# Antibody edits against an archaeal nuclease domain

The target is a Phage-Barnase-EndoU-ColicinE5/D-RelE like nuclease 2 domain-containing protein from a Candidatus Bathyarchaeota archaeon.

Target sequence: MEGCDEFTVSDNVVKHVFKRHRDWVNMIGLRSVEDVKTFMMDVLKRPDEVYRDNFNGNIRYFLRRISDDYWLCVITVGSEARTAYLINQKKYSRYRVARWL

Starting antibody Fv, numbered sequentially along each chain: VH: EVQLQESGPSLVKPSQTLSLTCSVTGDSVTYLQRSWIRKFPGNKLEYMGYIINNGNTYYHPSLKSRISITRDTSKNQYYLQLNSVTTEDTATYYCARVGLGYWGQGTSVTVSS VL: DIVLTQSPATLSVTPGDSVSLSCRASQSVSTDLHWYQQKSHESPRLLIKYASTLLSGIPSRFSGSGSGTDFTLSINSVETEDFGMYFCQQDKEKPLTFGGGTKLEIK

Predicted starting complex, target first:
């Protein structure tokens, strides 16, 4: 809640997400690079679920449930966000069993 | 703190339209799925439908011909409209957020002549 | 539609007893099965998501198990605050459906 963790969401990462993941960006109504940055920061600050990668403990998955069908997943290495994408419920369920701690 | 609060009439006559409002505080009504659920006498729960970020909706098939879920982003509210009600629509109506971890207090609606 | 059948319909117990509530699905829901508590004159409260994951702030005497079609909610040493209705709910397939509920009441 009052977290001591600081996260970095660089402009390059936000631009990458905005350009390469237009399907979910449009689906959740984000209209600008700044909207994407604000939403990614919100997920990092107030996630619904957080997991660590089973193989690399420096990788964390910050999840926000968007709808019954989709989650937004922000990936960090250390304190740096590296990407964000939607995962559907089938992929979420698979990851909970096989990939996350 | 996220809160949801239902409001609307407690009594509606058969054949009329039931209109309910969910007022949302603590987060944005447009970013996360917003749902309507009702509980009938006898404790049966029905998931009526929802509205998502981009305005698309899902409705329970048995209600599809008479239900509408809409929202007003400037008021941070979303709405249930149920047309042509009968006494079988008597229930407690709840608004809820995706994942159903946040529910309103519920509002009791009786449909009777 | 996926039908969820909860049993027993009513469970009468003395505080301190341990109990198990059953939810059976008409077809596999994998682990997409969630448990809610509803006390008198309150809204439903999510207790357990995805069959076995306890929500933050829920007492550890609650636990869930199962996958596929058979699911169990367990309460170890029931407290007086636990009496009320318990519902299971699936979100594997639309329409999303709830079980008929189990009433946990004082003996």
């Amino acid at each position: 809640m009052e977290g001591c963790d600081e996260f970095t969401v660089s402009d390059n990462v936000v631009k990458h997400v905005f350009k390469r993941h237009r399907d979910w960006v449009n689906m959740i109504g984000l209209r600008s690079v700044e909207d994407v940055k604000t939403f990614m920061m919100d997920v990092l600050k107030r996630p619904d679920e957080v997991y660590r990668d089973n193989f690399n403990g420096n990788i964390r998955y910050f999840l926000r449930r968007i709808s019954d069908d989709y989650w937004l997943c922000v990936i960090t290495v250390g304190s740096e966000a590296r990407t964000a994408y939607l995962i559907n419920q089938k992929k979420y369920s698979r990851y909970r069993v096989a990939r996350w701690l | 703190e996220v809160q949801l609060q239902e409001s609307g009439p407690s009594l509606v006559k058969p054949s009329q339209t039931l209109s309910l409002t969910c007022s949302v505080t603590g987060d944005s009504v447009t970013y996360l799925q917003r749902s309507w659920i009702r509980k009938f006498p006898g404790n049966k729960l029905e998931y009526m439908g929802y509205i998502i970020n981009n305005g698309n909706t899902y409705y329970h098939p048995s209600l599809k011909s008479r239900i509408s879920i809409t929202r007003d982003t400037s008021k941070n509210q979303y709405y249930l409209q149920l047309n042509s009600v009968t006494t079988e629509d008597t229930a407690t109506y709840y608004c809820a957020r995706v994942g159903l971890g946040y529910w309103g207090q519920g509002t009791s609606v009786t449909v009777s002549s | 539609d996926i039908v969820l059948t909860q049993s027993p319909a009513t469970l009468s117990v003395t505080p301190g007893d341990s109990v198990s509530l059953s939810c059976r699905a008409s077809q596999s829901v994998s682990t997409d099965l969630h448990w809610y508590q509803q006390k008198s004159h309150e809204s439903p409260r999510l207790l357990i998501k995805y069959a076995s994951t306890l929500l933050s702030g829920i007492p550890s005497r609650f636990s869930g198990s199962g996958s596929g079609t058979d699911f169990t909610l367990s309460i170890n040493s029931v407290e007086t605050e636990d009496f009320g209705m318990y519902f299971c709910q699936q979100d594997k397939e639309k329409p999303l459906t709830f079980g008929g509920g189990t009433k946990l009441e004082i003996k």

All structures and binding effects here are computed, not measured.

## Trial 1: light-chain Phe50 and Ile53

What comes of phenylalanine in place of Tyr50 and isoleucine in place of Thr53, both in CDR-L2?

Result: The modelled interaction gets stronger, and this becomes the reference. Tyr50 lay against the target's Tyr92 and Arg96; Phe50 meets Tyr92 and Trp71. Ile53 rests on target Arg96, replacing threonine's hydrogen bond. This patch seems to welcome nonpolar groups, although light-chain Lys94 loses its salt bridge to target Asp69.

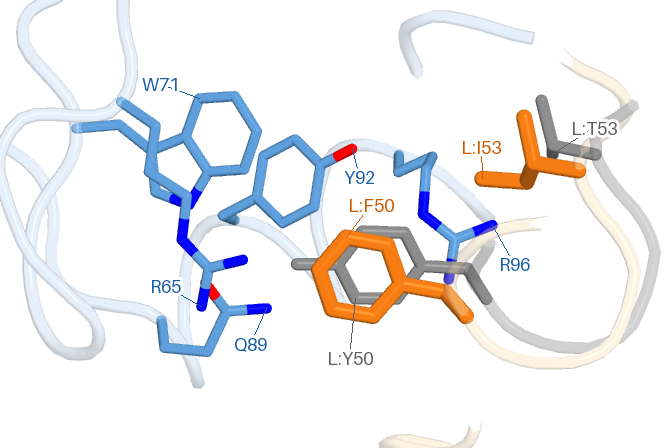
Light-chain Phe50 and Ile53 near target Trp71, Tyr92 and Arg96, with old side chains gray, new ones orange and target residues blue. The close-ups each come from a single predicted structure, whose polar contacts are dashed; the text counts only contacts that most of the models share.

## Trial 2: heavy-chain Glu31, light-chain Tyr50 and Thr53

What if glutamate in place of heavy-chain Tyr31 (CDR-H1) accompanies a reversal of both light-chain edits?

Result: The predicted effect is strongly negative. The antibody cannot be placed reliably. Tyr31 covered the target's Leu30 and Phe39, greasy surroundings that probably suit a charge poorly, though the reversals may share the blame.

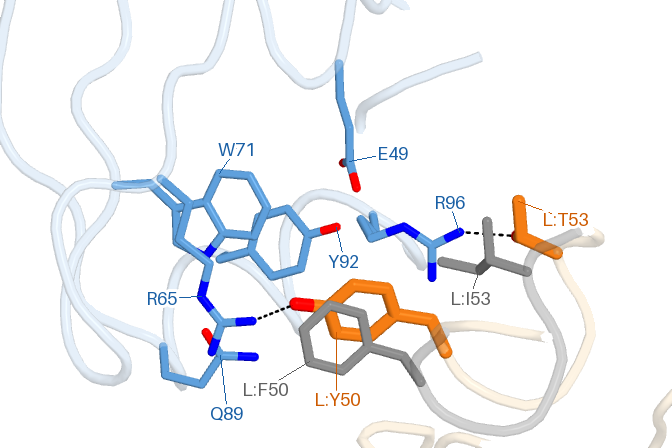
Light-chain Tyr50 and Thr53 near target Trp71, Tyr92 and Arg96.

## Trial 3: light-chain Gln53 and Arg91

How does glutamine in place of Ile53 fare alongside arginine in place of Asp91 (CDR-L3)?

Result: This is expected to be a much weaker binder. Its position is uncertain. Asp91, though near target Asp68, formed a salt bridge with target Arg65, which another arginine could repel. Giving up isoleucine's nonpolar contact may also matter.

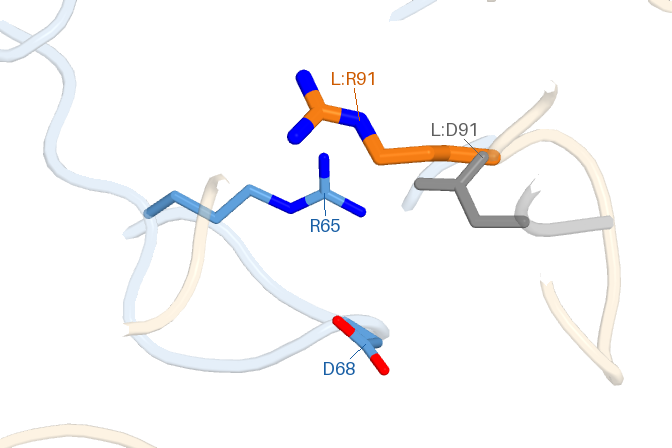
Light-chain Arg91 with target Arg65 and Asp68.

## Trial 4: heavy-chain Phe52 and Lys55, light-chain Lys96

What about phenylalanine in place of Ile52 and lysine in place of Gly55 (CDR-H2), plus lysine in place of Leu96 (CDR-L3)?

Result: The predicted effect is positive, and all three edits enter the reference. Phe52 reaches the target's Met27, Ile66 and Ser67, where isoleucine made no lasting contact. Lys96 forms a salt bridge with target Asp68, which leucine only grazed. Either could help. Position 55 stays off the target, and heavy-chain Asn53 leaves target Ile28.

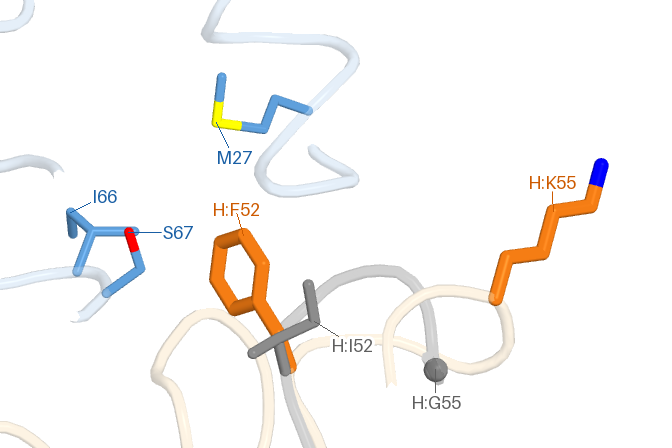
Heavy-chain Phe52 and Lys55, with target Met27, Ile66 and Ser67.

## Trial 5: heavy-chain Asp99

What does aspartate in place of Gly99 do in CDR-H3?

Result: The modelled interaction gets much weaker. Glycine skimmed the target's Arg65, whereas aspartate sits near the target's Asp48. Repulsion is plausible, and so is a lack of room for a side chain.

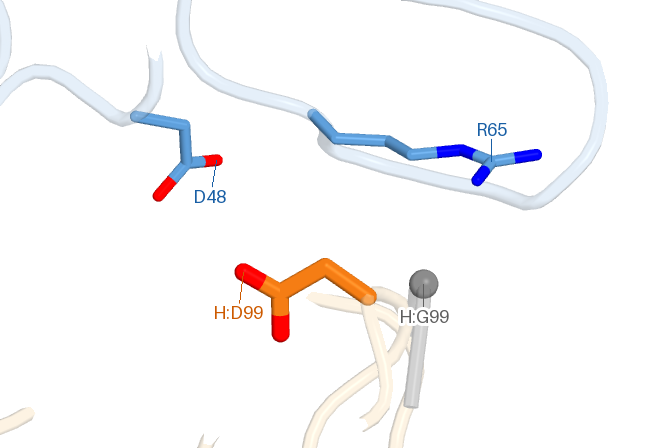
Heavy-chain Asp99 with target Asp48 and Arg65.

## Trial 6: heavy-chain Tyr32 and Glu50, light-chain Ser91

What follows from tyrosine in place of Leu32 (CDR-H1), glutamate in place of heavy-chain Tyr50 (CDR-H2) and serine in place of Asp91?

Result: A much weaker binder is expected. No dependable arrangement emerges. Leu32 touched the target's Arg64 and Ile66, while Tyr50 and Asp91 lay near its Asp68. Glutamate might repel that aspartate, but the edits cannot be separated here.

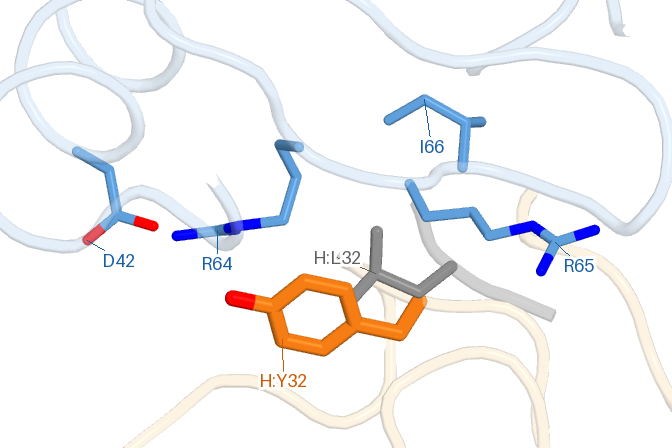
Heavy-chain Tyr32, overlaid on the earlier pose, near target Arg64, Arg65 and Ile66.

## Trial 7: heavy-chain Ala99, light-chain Thr53

How does the design respond to alanine in place of Gly99 and threonine in place of Ile53?

Result: The predicted effect is strongly negative. The binding geometry is unresolved. Even a methyl group may crowd the spot beside target Arg65, and threonine offers target Arg96 less nonpolar surface.

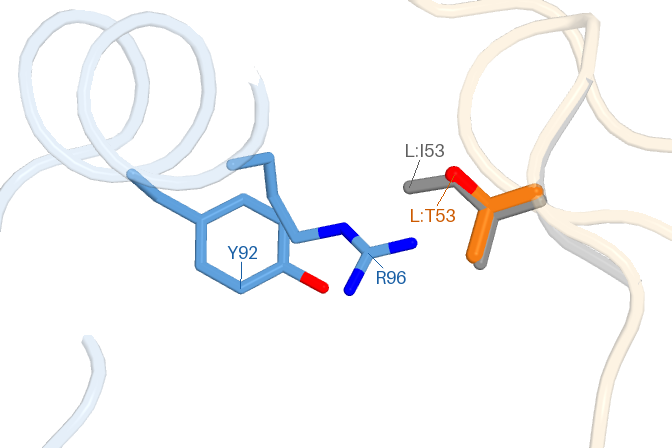
Light-chain Thr53, overlaid on the earlier pose, with target Tyr92 and Arg96.

## Trial 8: heavy-chain Tyr33

What happens with tyrosine in place of Gln33 in CDR-H1?

Result: The modelled interaction gets far weaker. The model cannot settle on a placement. Gln33 paired backbones with the target's Ile66, touched its Ser67, and hydrogen-bonded to the backbone and side chain of its Asp68. A bulky ring probably cannot reproduce the slender amide's fit.

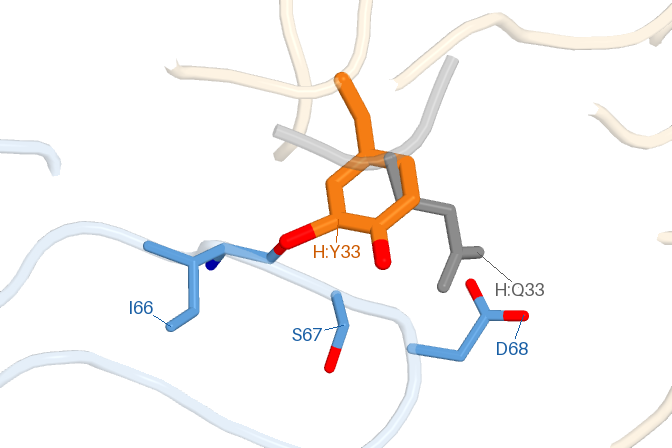
Heavy-chain Tyr33 with target Ile66, Ser67 and Asp68.

## Trial 9: heavy-chain Phe50 and Ser99

What is the effect of phenylalanine in place of Tyr50 and serine in place of Gly99?

Result: This too is expected to be a much weaker binder. Its placement is unreliable. The old residues only brushed target Asp68 and Arg65, respectively, so contacts explain little. Glycine's small size or flexibility may matter, as may the missing hydroxyl.

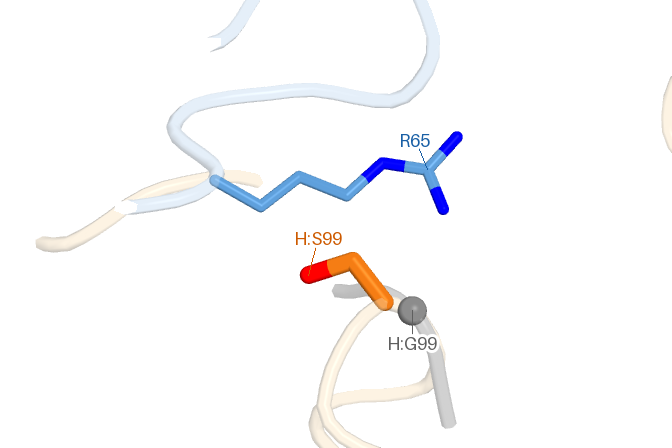
Heavy-chain Ser99, overlaid on the earlier pose, with target Arg65.

## Trial 10: heavy-chain Leu52

What changes with leucine in place of Phe52?

Result: Predicted binding is about the same, and the reference keeps phenylalanine. Leucine loses the target's Met27 and Ile66 and only grazes its Ser67. Other contacts may compensate: heavy-chain Asn53 regains target Ile28, and light-chain Lys49 hydrogen-bonds to the backbone of target Asp48.

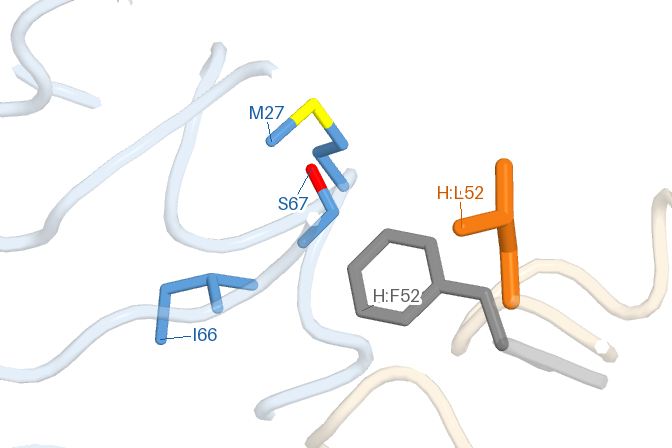
Heavy-chain Leu52 with target Met27, Ile66 and Ser67.

## Trial 11: light-chain Phe53

Where does phenylalanine in place of Ile53 lead?

Result: The predicted effect is sharply negative. No trustworthy complex emerges. Both side chains are nonpolar, so shape is the likelier issue: a rigid ring may not fit where isoleucine met target Arg96.

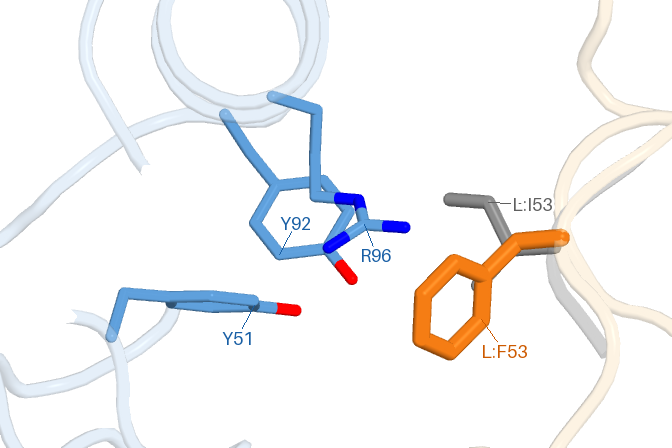
Light-chain Phe53, overlaid on the earlier pose, with target Tyr51, Tyr92 and Arg96.

## Trial 12: heavy-chain Val52

And valine in place of Phe52?

Result: The modelled interaction gets weaker. Like the original isoleucine, valine makes no persistent contact with the target. It gives up the ring's hold on target Met27, Ile66 and Ser67, apparently without the compensation seen with leucine.

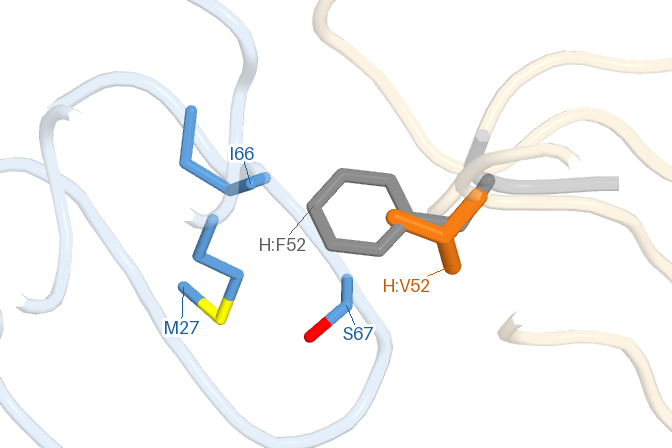
Heavy-chain Val52 with target Met27, Ile66 and Ser67.

## Trial 13: heavy-chain Ile32, Trp52 and Phe98

How do isoleucine in place of Leu32, tryptophan in place of Phe52 and phenylalanine in place of Val98 (CDR-H3) work together?

Result: The variant is expected to be a far weaker binder. Trp52 adds the target's Ile28 and Tyr70, and Phe98 adds its Asp68, but Ile32 loses its Arg64. Heavy-chain Gln33 also loses a hydrogen bond to target Asp68, and heavy-chain Arg97 its salt bridge to target Asp48. Extra bulk may displace these polar contacts.

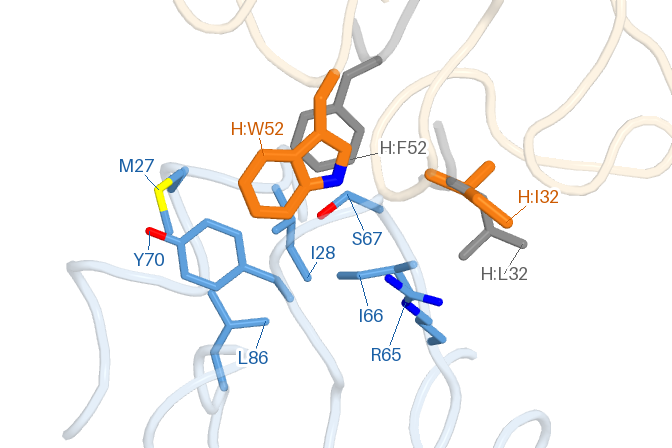
Heavy-chain Trp52 and Ile32 near target Met27, Ile28, Ile66 and Tyr70.

## Trial 14: heavy-chain His32, Leu50 and Ile99

What about histidine in place of Leu32, leucine in place of Tyr50 and isoleucine in place of Gly99?

Result: The modelled interaction gets much weaker. The antibody binds in a different pose, with His32 against the target's Val50, Tyr51 and Arg52, Ile99 against its Leu101, and Leu50 out of contact. The edits presumably spoil the original fit, though none can be singled out.

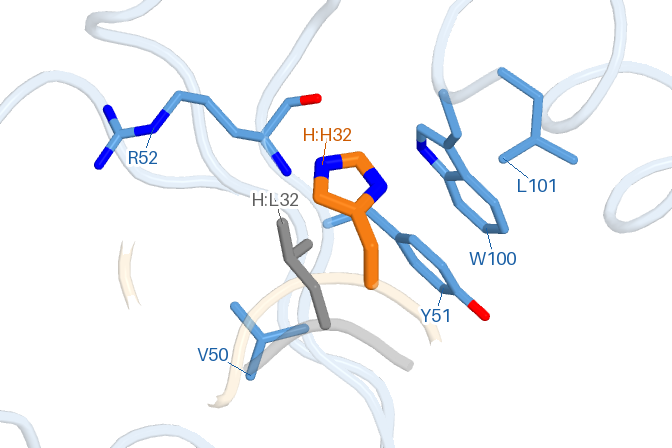
Heavy-chain His32 near target Val50, Tyr51 and Arg52, with the old binder overlaid on the new pose.

## Trial 15: heavy-chain Pro98

What does proline in place of Val98 bring?

Result: The predicted effect is negative. Valine lay along the target's Arg65, Ile66 and Ser67; proline merely brushes its Asp68. New hydrogen bonds appear, but heavy-chain Arg97 and light-chain Lys96 lose their salt bridges, perhaps because proline reshapes the loop.

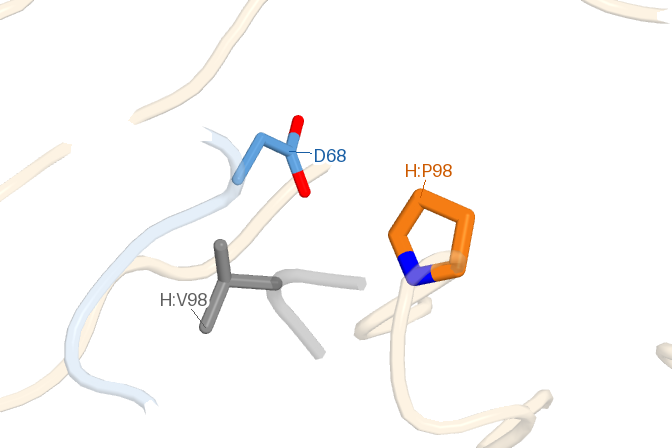
Heavy-chain Pro98 with target Asp68, the old binder overlaid on the new pose.

## Trial 16: heavy-chain Tyr32

What does tyrosine in place of Leu32 do on its own?

Result: The modelled interaction gets much stronger, and this becomes the reference. Tyrosine keeps leucine's contacts with the target's Arg64 and Ile66, adds its Phe39 and Arg65, and hydrogen-bonds to Arg64. A ring with a polar tip seems to suit this mixed surface, even though heavy-chain Arg97 loses its salt bridge. Trial 6's loss therefore probably involved the accompanying edits.

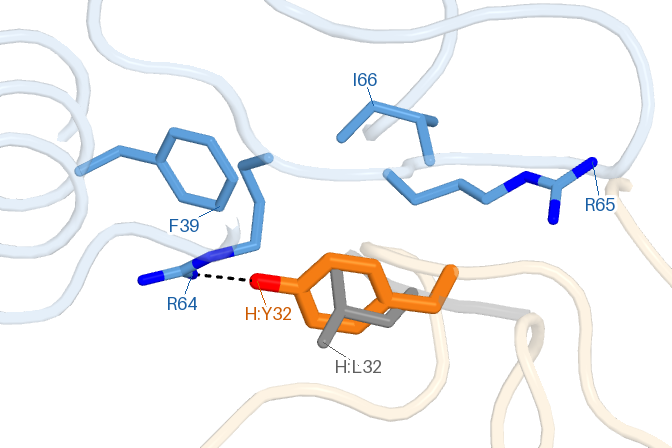
Heavy-chain Tyr32 with target Phe39, Arg64, Arg65 and Ile66.

## The final design

Trial 16 gives the best design, expected to be a much stronger binder than the start. It carries heavy-chain Tyr32, Phe52 and Lys55, and light-chain Phe50, Ile53 and Lys96.

Final sequence: VH: EVQLQESGPSLVKPSQTLSLTCSVTGDSVTYYQRSWIRKFPGNKLEYMGYIFNNKNTYYHPSLKSRISITRDTSKNQYYLQLNSVTTEDTATYYCARVGLGYWGQGTSVTVSS VL: DIVLTQSPATLSVTPGDSVSLSCRASQSVSTDLHWYQQKSHESPRLLIKFASILLSGIPSRFSGSGSGTDFTLSINSVETEDFGMYFCQQDKEKPKTFGGGTKLEIK

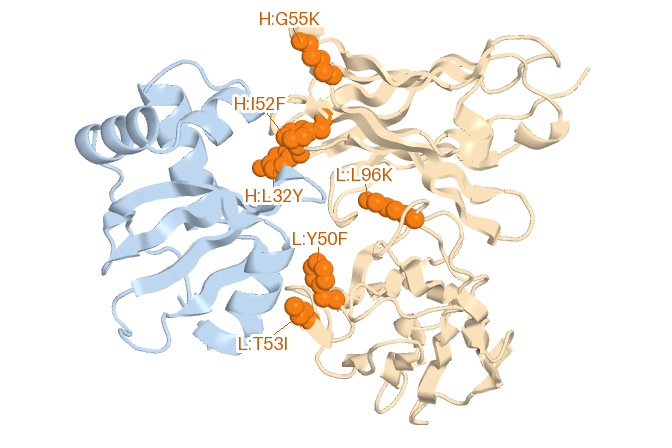
The final complex, target pale blue and binder pale orange, with side chains that differ from the start as orange spheres.

## What this target wants

The predictions favor a close fit along the target's Arg64 to Asp68. In the heavy chain, that means aromatic Tyr32, hydrogen-bonding Gln33, compact Val98 and phenylalanine or leucine at 52, with Tyr31 covering nearby nonpolar residues.

In the light chain, they favor nonpolar Phe50 and Ile53 against the target's Trp71, Tyr92 and Arg96, and positive Lys96 opposite its Asp68, although these arrived in combinations.

They disfavor tyrosine at heavy-chain 33, valine at 52, proline at 98, and phenylalanine at light-chain 53. Every variant replacing heavy-chain Gly99 is predicted to bind much more weakly, though only aspartate was tried alone. Added bulk deserves caution wherever it could disturb the hydrogen bonds to target Asp68.